Our starting design is an 83-residue helical minibinder, modelled against a bacterial DUF3310 domain-containing protein. It sits on a largely helical surface, mainly through its second and fourth helices. Every structure and binding effect here is computed, and none is measured.

Here is the target: MPDSAQQHDIIEKSPHYNTRSVEAIHFIRHMDFATGNAFKYIWRFGLKDTTGLERGKRNYYIKNALIYRPNFVSEDVGYCMIRMLSAMAEEFERDQFELLVALISASMGDYELLIARARQLELFPIAAEHLLLNGG

And here is the starting binder: MLSKEEKKKKLAALIKQLKKEIENIPEDEEEEEELEEQLELNPENQAAYEKAKKELGKPLTAKQFAHVSVLFSPGGKVDKLKQ

Here is the predicted structure of the unmutated complex.
């Protein structure tokens, strides 16, 4: 049996080997790198059972999106993505679902929901809060 | 209205600044596999990554690419300065 313990360690340390990410491709393929990566991590791992590494990567990408405010997704595509995600709402925890919606809205250029969720979840220190308020 | 020469100078200055900024972003050895997976999920990000790698002269980690990705995306600032 070749290196199954070593392969297991790689999978545990590298969440991108999660096969459920293929199901997220219908959303991520439209999104910029920052909102798309944050979306992937939240889709795969939720908010409650993430490792420190996964939580750090999630927060890094959300912070990056809030600083640079990309808007790759048109309103028509974004609303279709929100409708598709809403049809799956029961498959997600509530906070998870709401953050996924906030990331789609952000990818369309509307960051108010993402800012509200970042505050609710205390994703950033108080010293960085002005980045959230001056995102415009 | 900027001339083509003024746009070229601004692009060179932007690239120089971005090279300095990414040097201050810590590297994580596991990010290379993570980056490749994410680029496969979105071909437009793959294209932006290749453009960024070419202009910045080296492969980028996921965090380094996230720092510059908007600028190198279709219709982004780099494209506008090359028009």
């Amino acid at each position: 049996m070749p290196d199954s313990a070593q392969q297991h360690d790689i999978i545990e340390k590298s969440p991108h080997y999660n096969t459920r990410s293929v199901e997220a491709i219908h959303f991520i393929r439209h999104m910029d790198f920052a909102t798309g990566n944050a979306f992937k991590y939240i889709w795969r791992f939720g908010l409650k059972d993430t490792t420190g590494l996964e939580r750090g990567k999630r927060n890094y990408y959300i912070k990056n999106a809030l600083i640079y405010r990309p808007n790759f997704v048109s309103e028509d595509v974004g609303y279709c993505m929100i409708r598709m995600l809403s049809a799956m709402a029961e498959e997600f925890e509530r906070d998870q679902f709401e953050l996924l919606v906030a990331l789609i809205s952000a990818s369309m250029g509307d960051y108010e929901l993402l800012i509200a969720r970042a505050r609710q979840l205390e994703l950033f220190p108080i010293a960085a809060e002005h980045l959230l308020l001056n995102g415009g | 209205m900027l001339s083509k020469e003024e746009k070229k100078k601004k692009l060179a200055a932007l690239i120089k600044q971005l090279k300095k900024e990414i040097e201050n972003i810590p590297e994580d050895e596991e990010e290379e596999e993570e980056l490749e997976e994410q680029l496969e999920l979105n071909p437009e990000n793959q294209a932006a990554y290749e453009k960024a790698k070419k202009e910045l002269g080296k492969p980028l980690t996921a965090k380094q690419f996230a720092h510059v990705s908007v600028l190198f995306s279709p219709g982004g600032k780099v494209d506008k300065l090359k028009q």

The binder's second helix runs past target Ile28, Asn37 and Tyr41, and its fourth past target Tyr60, Asn64 and Tyr68. Both touch target Phe33. All replacements are in the binder, and the starting design is the current lead until a variant beats it.

The alanine 66 to asparagine variant is one to drop, predicted to bind far worse. Binder Ala66 rests against target Phe33 and Tyr61, and its backbone hydrogen-bonds to target Asn64. With asparagine, the binder cannot be placed reliably, perhaps because this spot has little spare room.

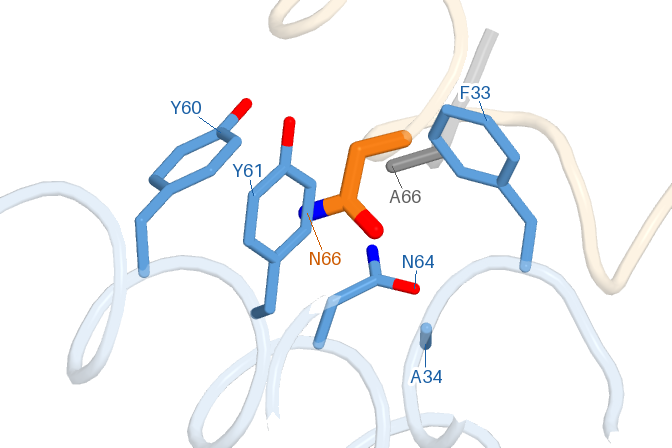
Alanine 66 to asparagine, with the old side chain gray, the new one orange, and target residues including Phe33, Tyr61 and Asn64 blue. The close-ups each come from a single predicted structure, whose polar contacts are dashed; the text follows the consensus of the predictions, so the two can differ.

The verdict on phenylalanine 65 to valine is reduced predicted binding. Binder Phe65 lies against target Phe33, and with valine the binding mode becomes uncertain. A short, branched side chain probably cannot replace that ring-to-ring contact.

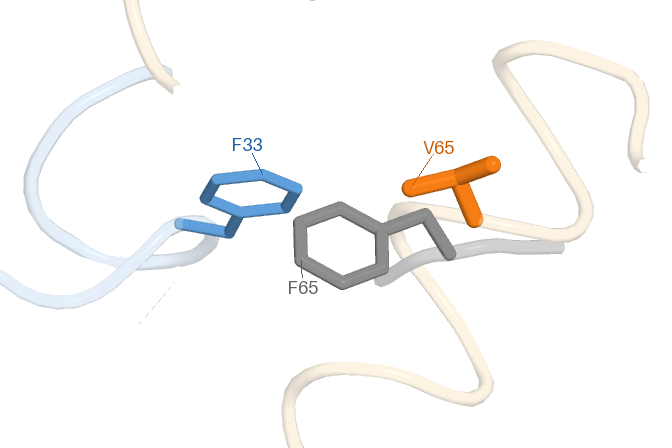
Phenylalanine 65 to valine, beside target Phe33.

With alanine 66 to aspartate, the design likely ranks far below the current lead in predicted binding. No dependable complex emerges. Aspartate may crowd target Phe33 and Tyr61 as asparagine would, with the added cost of burying a charge.

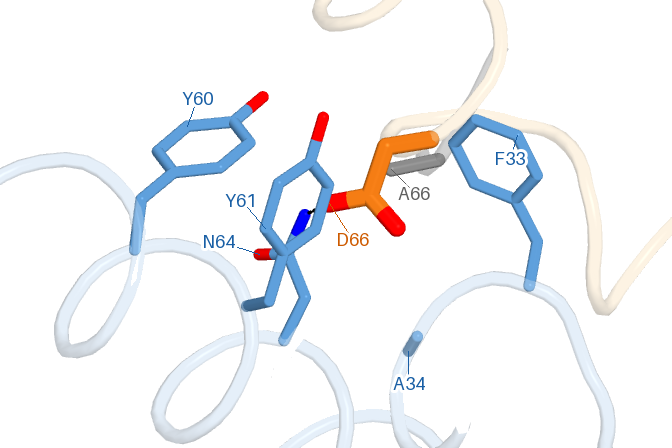
Alanine 66 to aspartate, among target Phe33, Tyr61 and Asn64.

If we change glutamine 38 to tyrosine, the target is expected to find the binder a looser partner. Binder Gln38 fits against target Phe33 and Asn37, whereas the variant finds no convincing placement. A rigid ring may suit that space poorly.

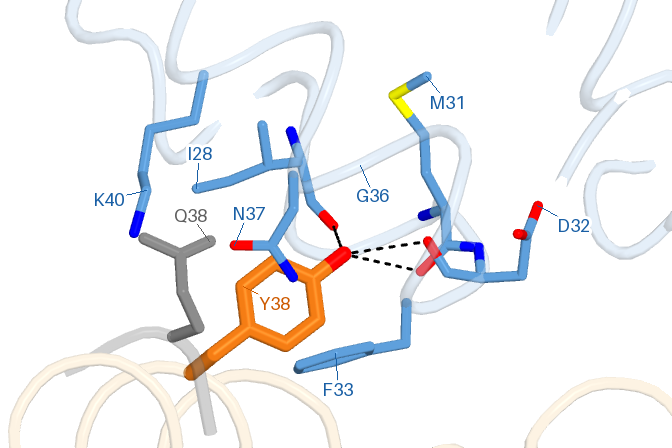
Glutamine 38 to tyrosine, near target Phe33, Asn37 and Lys40.

Following asparagine 42 to tryptophan, the target is predicted to be bound worse than by the current lead. From a loop, binder Asn42 hydrogen-bonds to the target backbone at Arg29 and Met31. Tryptophan bonds to the backbone of target Ile28 instead and spreads toward target Phe33 and Asn37. The binder shifts, and its Gln38 leaves target Asn37, so the extra surface apparently comes at the expense of fit.

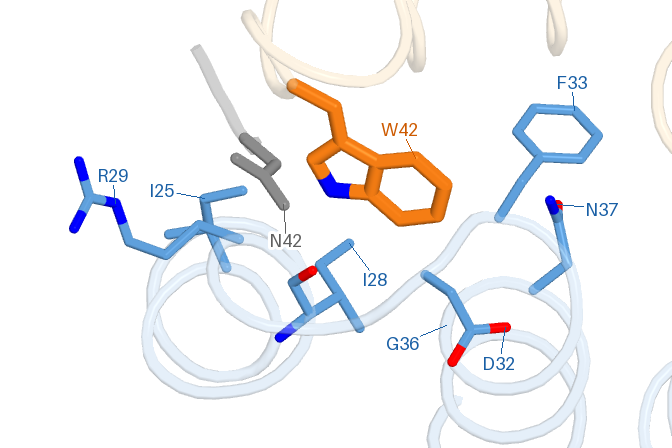
Asparagine 42 to tryptophan, with target Ile28, Arg29, Phe33 and Asn37.

The serine 69 to glutamine variant is a keeper, predicted to bind far better. On the fourth helix, binder Ser69 only grazes target Phe33. Glutamine hydrogen-bonds to that residue's backbone and lies against both target Phe33 and Phe72, while binder Asn45 gives up its own bond to the same backbone. The longer reach, ending in an amide, plausibly explains the gain. This becomes the current lead.

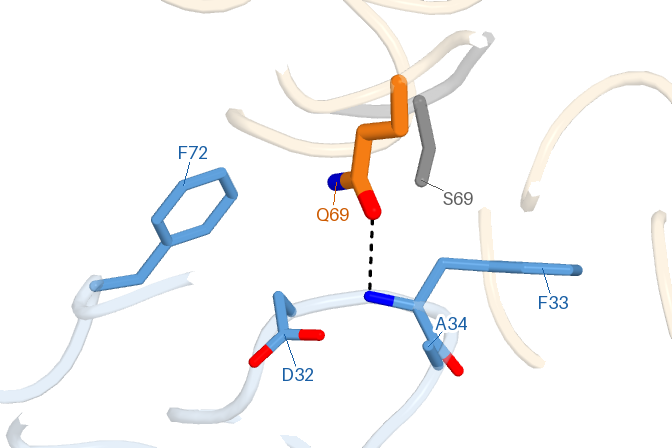
Serine 69 to glutamine, beside target Phe33 and Phe72.

The verdict on glutamate 30 to aspartate is improved predicted binding. Binder Glu30, in a loop, forms a salt bridge with target Lys57, which aspartate hardly reaches. But binder Asp28 now meets target Leu53 and Lys57, and the backbone of binder Glu29 hydrogen-bonds to that lysine. The shorter side chain may let the loop settle better. We carry Asp30 forward with Gln69.

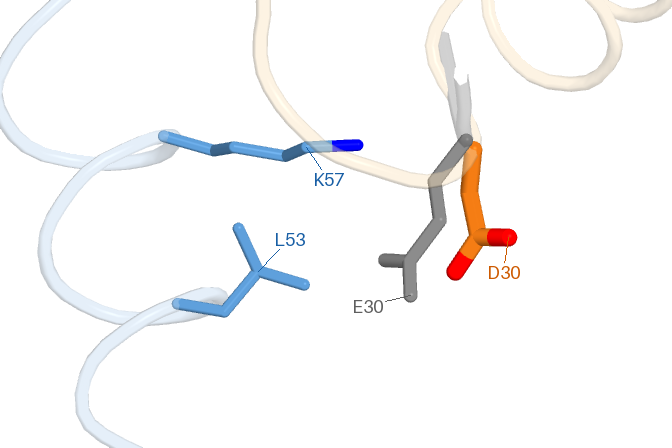
Glutamate 30 to aspartate, near target Leu53 and Lys57.

With glutamate 37 to tyrosine and alanine 66 to serine, the design likely ranks above the current lead in computed binding. Binder position 37 trades salt bridges with target Lys40 and Arg44 for packing against target Ile28 and Lys40. Serine keeps alanine's contacts and adds a side-chain hydrogen bond to target Asn64. This variant alone cannot divide the credit, and both replacements join the current lead.

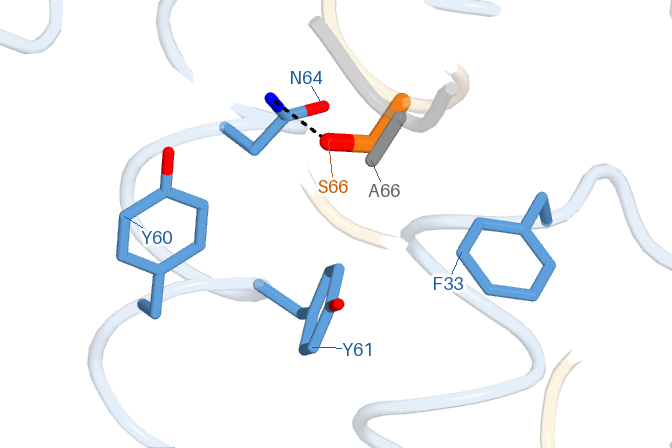
Alanine 66 to serine, among target Phe33, Tyr61 and Asn64.

If we change glutamate 27 to phenylalanine, the target is expected to find the binder a far looser partner. Neither side chain holds a lasting target contact from this loop. Binder Leu18 and Glu21, on the first helix, lose touch with target Leu133, but the local contacts do not explain the drop.

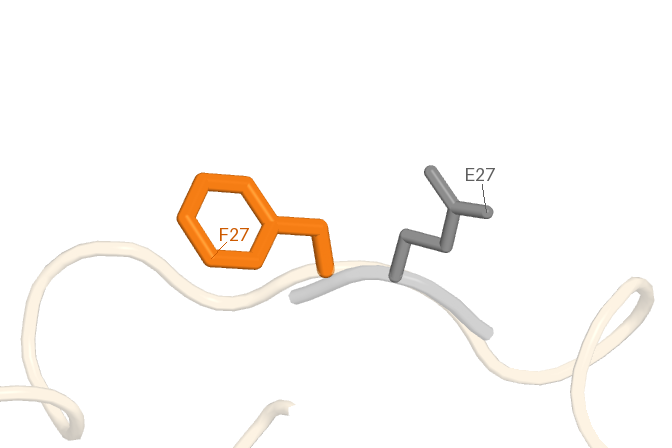
Glutamate 27 to phenylalanine, with no target residue near enough to draw.

Following aspartate 30 to tyrosine and lysine 77 to threonine, predicted binding falls far below that of the current lead. Tyrosine leans on target Leu53, while binder position 77, in the fifth helix, stays at the fringe. The first helix loses contacts with target Leu132 and Leu133, and either replacement could be responsible.

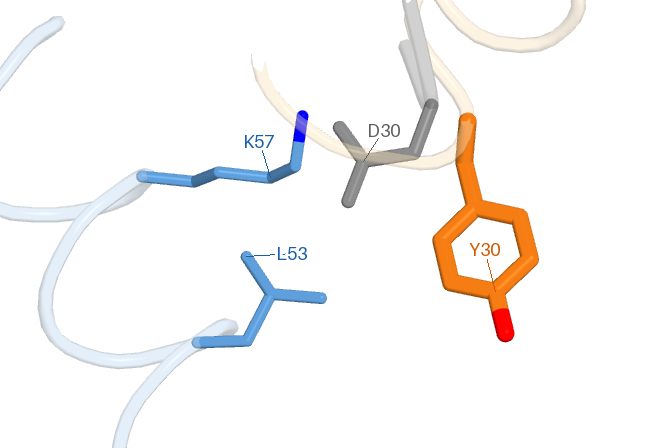
Aspartate 30 to tyrosine, near target Leu53 and Lys57.

The variant with glutamate 34 to threonine and histidine 67 to leucine is one to drop, with far worse modelled binding. Binder Glu34 rests on target Tyr41, and binder His67 hydrogen-bonds to target Tyr60 and Tyr68. Leucine's side chain cannot make those bonds, but with paired changes and no trustworthy placement, the cause stays open.

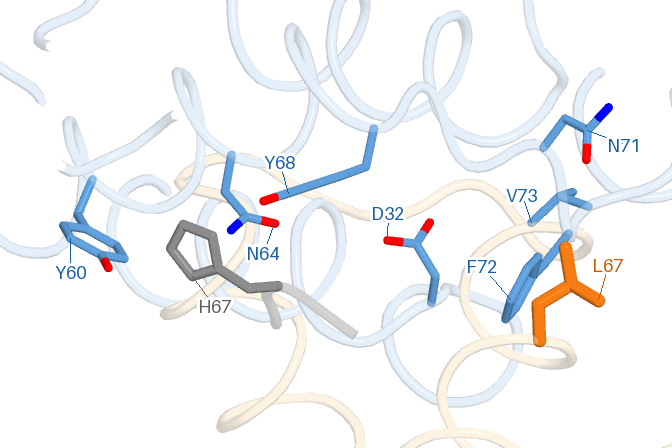
Histidine 67 to leucine, overlaid on the earlier design's pose, near target Tyr60, Asn64 and Tyr68.

The verdict on phenylalanine 65 to tyrosine plus glutamine 69 to methionine is sharply reduced predicted binding. Both new side chains still touch target Phe33. Methionine, though, loses the hydrogen bond to its backbone and exchanges target Phe72 for Ala34. That is a plausible cause, although the tyrosine may contribute.

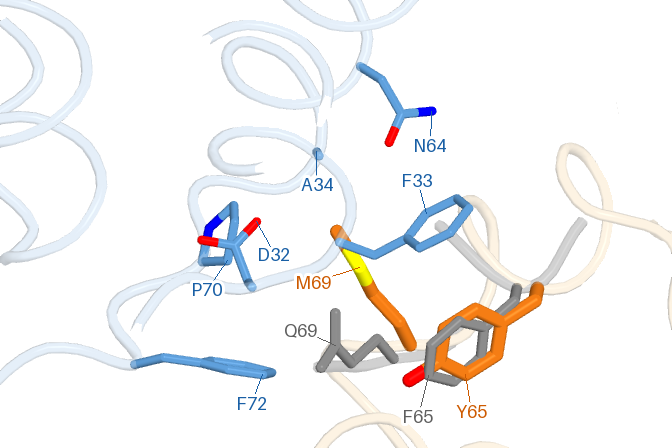
Glutamine 69 to methionine and phenylalanine 65 to tyrosine, around target Phe33, Ala34 and Phe72.

With valine 70 to glycine, the design likely ranks far below the current lead in predicted binding. Binder Val70 sits against target Pro70, and without it the docking is uncertain. Glycine removes that hydrophobic contact and may also loosen the fourth helix.

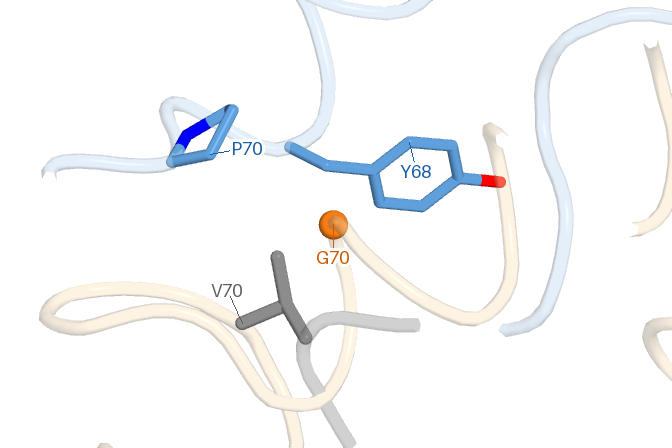
Valine 70 to glycine, overlaid on the earlier design's pose, beside target Tyr68 and Pro70.

If we change isoleucine 25 to threonine and asparagine 42 to glutamine, we get a much looser predicted partner. Binder loop position 25 only brushes target Tyr60 either way, and glutamine keeps asparagine's bonds to the target backbone. First-helix contacts with target Leu132 and Leu133 disappear, but the replaced sites show no clear cause.

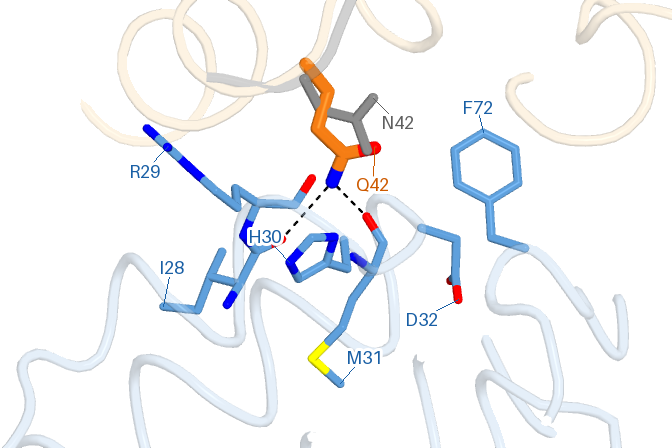
Asparagine 42 to glutamine, beside target Arg29 and Met31.

Following glutamine 38 to phenylalanine, the target is expected to be bound worse than by the current lead. The ring adds packing against target Ile28 and Gly36 but forfeits the hydrogen bond that glutamine now makes to target Asn37. Together with the earlier tyrosine, this suggests a site that prefers a flexible amide to an aromatic ring.

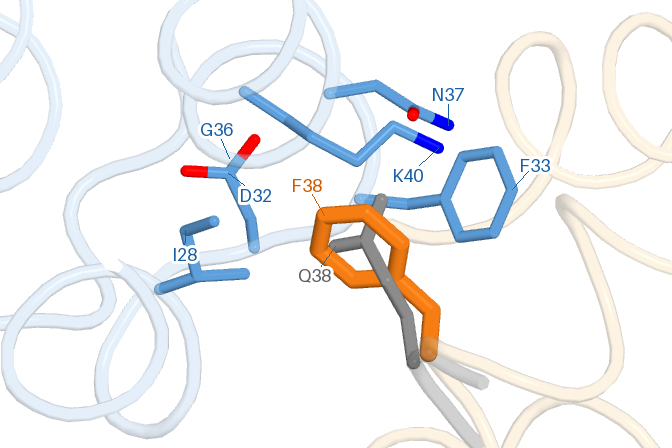
Glutamine 38 to phenylalanine, among target Ile28, Phe33, Gly36 and Asn37.

The serine 66 to alanine variant is one to drop, predicted to bind far worse. This reversal isolates half of our earlier pair. Alanine keeps the packing and the backbone bond but loses the hydroxyl's bond to target Asn64, and first-helix contacts also go. So serine matters in the current lead, probably by supplying a hydrogen bond with very little bulk.

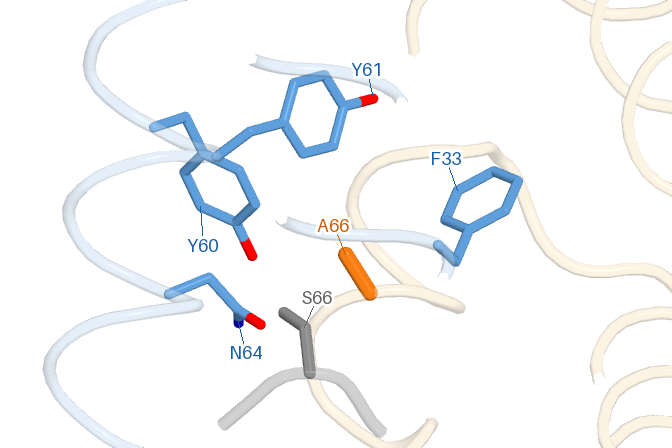
Serine 66 to alanine, with target Phe33, Tyr61 and Asn64.

The verdict on glutamine 38 to glutamate plus glutamine 69 to asparagine is greatly reduced computed binding. Glutamate gains a salt bridge to target Lys40 but loses the hydrogen bond to target Asn37. Asparagine still bonds to the backbone of target Phe33 but falls short of target Phe72. Either loss could matter.

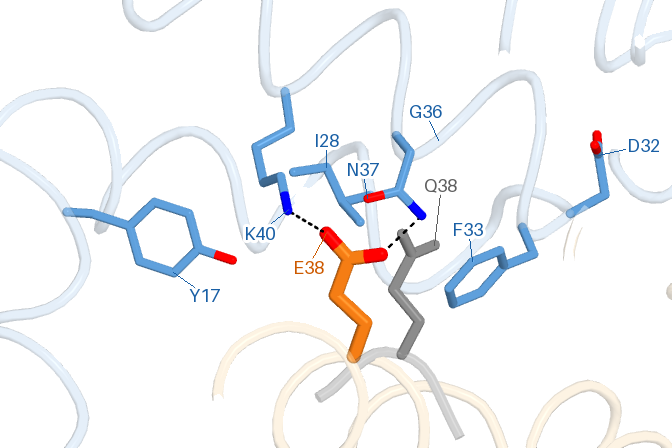
Glutamine 38 to glutamate, near target Phe33, Asn37 and Lys40.

With leucine 14 to glycine and glutamate 21 to arginine, the design likely ranks alongside the current lead in predicted binding. Binder position 14 has no persistent target contact either way. Binder Glu21 lies against target Leu132 and Leu133, while arginine only skims that stretch, hinting that this packing is dispensable. We keep the current lead.

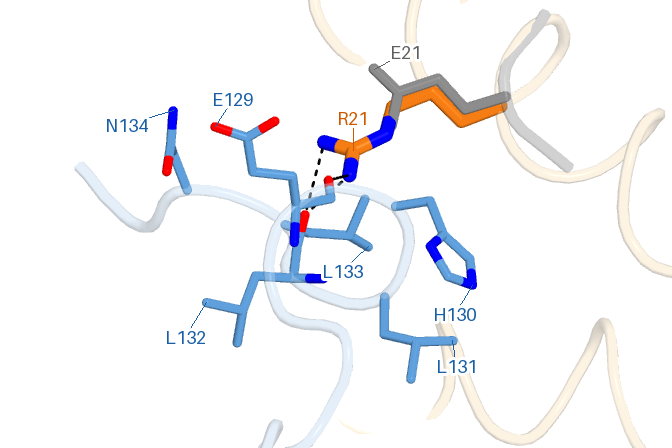
Glutamate 21 to arginine, along target Glu129 through Asn134.

If we change glutamate 34 to phenylalanine, the target is expected to find the binder a far looser partner. Where glutamate rests on target Tyr41, the ring turns to target Lys40, and binder Tyr37 loses its hold on that lysine and target Ile28. The two rings may be competing for one surface.

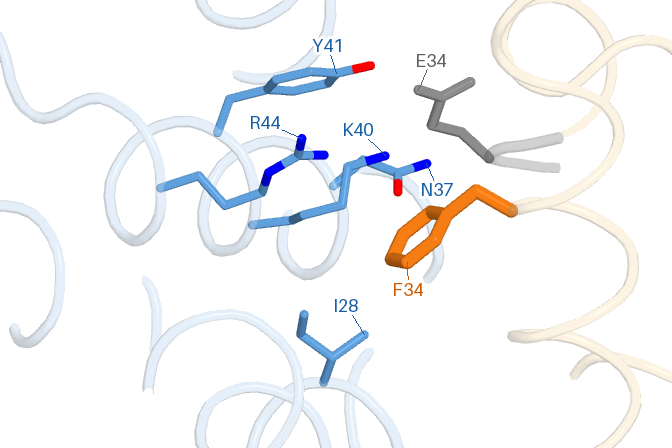
Glutamate 34 to phenylalanine, near target Ile28, Lys40 and Tyr41.

The best design overall therefore carries serine 69 to glutamine, glutamate 30 to aspartate, glutamate 37 to tyrosine and alanine 66 to serine. It is predicted to bind far better than the start, with a confidently modelled interface.

Here is its sequence: MLSKEEKKKKLAALIKQLKKEIENIPEDEDEEEELEYQLELNPENQAAYEKAKKELGKPLTAKQFSHVQVLFSPGGKVDKLKQ

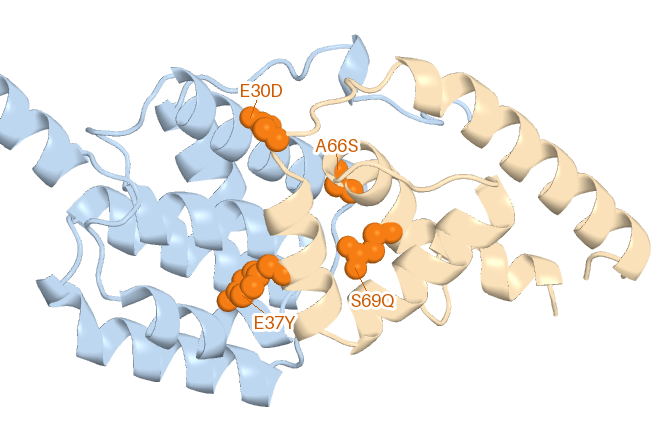
The whole final complex, with the target pale blue, the binder pale orange, and side chains that differ from the start as orange spheres.

So what does this target want? The predictions favor a binder that surrounds target Phe33 and hydrogen-bonds to the groups nearby. On the binder's fourth helix, that means phenylalanine at 65, a small hydroxyl at 66 for target Asn64, and glutamine at 69, long enough to reach both the backbone of target Phe33 and target Phe72. Valine at 70 covers target Pro70, and histidine at 67 bonds to target tyrosines, though it is never changed alone.

Elsewhere on the binder, the predictions favor amides: glutamine at 38 for target Asn37 and asparagine at 42 for the target backbone. They also prefer the short aspartate at loop position 30. Tyrosine at 37 fits, though its own benefit is unproven.

They argue against larger side chains such as asparagine or aspartate at binder position 66, against trimming 65 or 70, and against aromatic rings at 27, 34, 38 or 42. At 38 and 42 especially, the predictions favor keeping well-placed hydrogen bonds over covering more surface.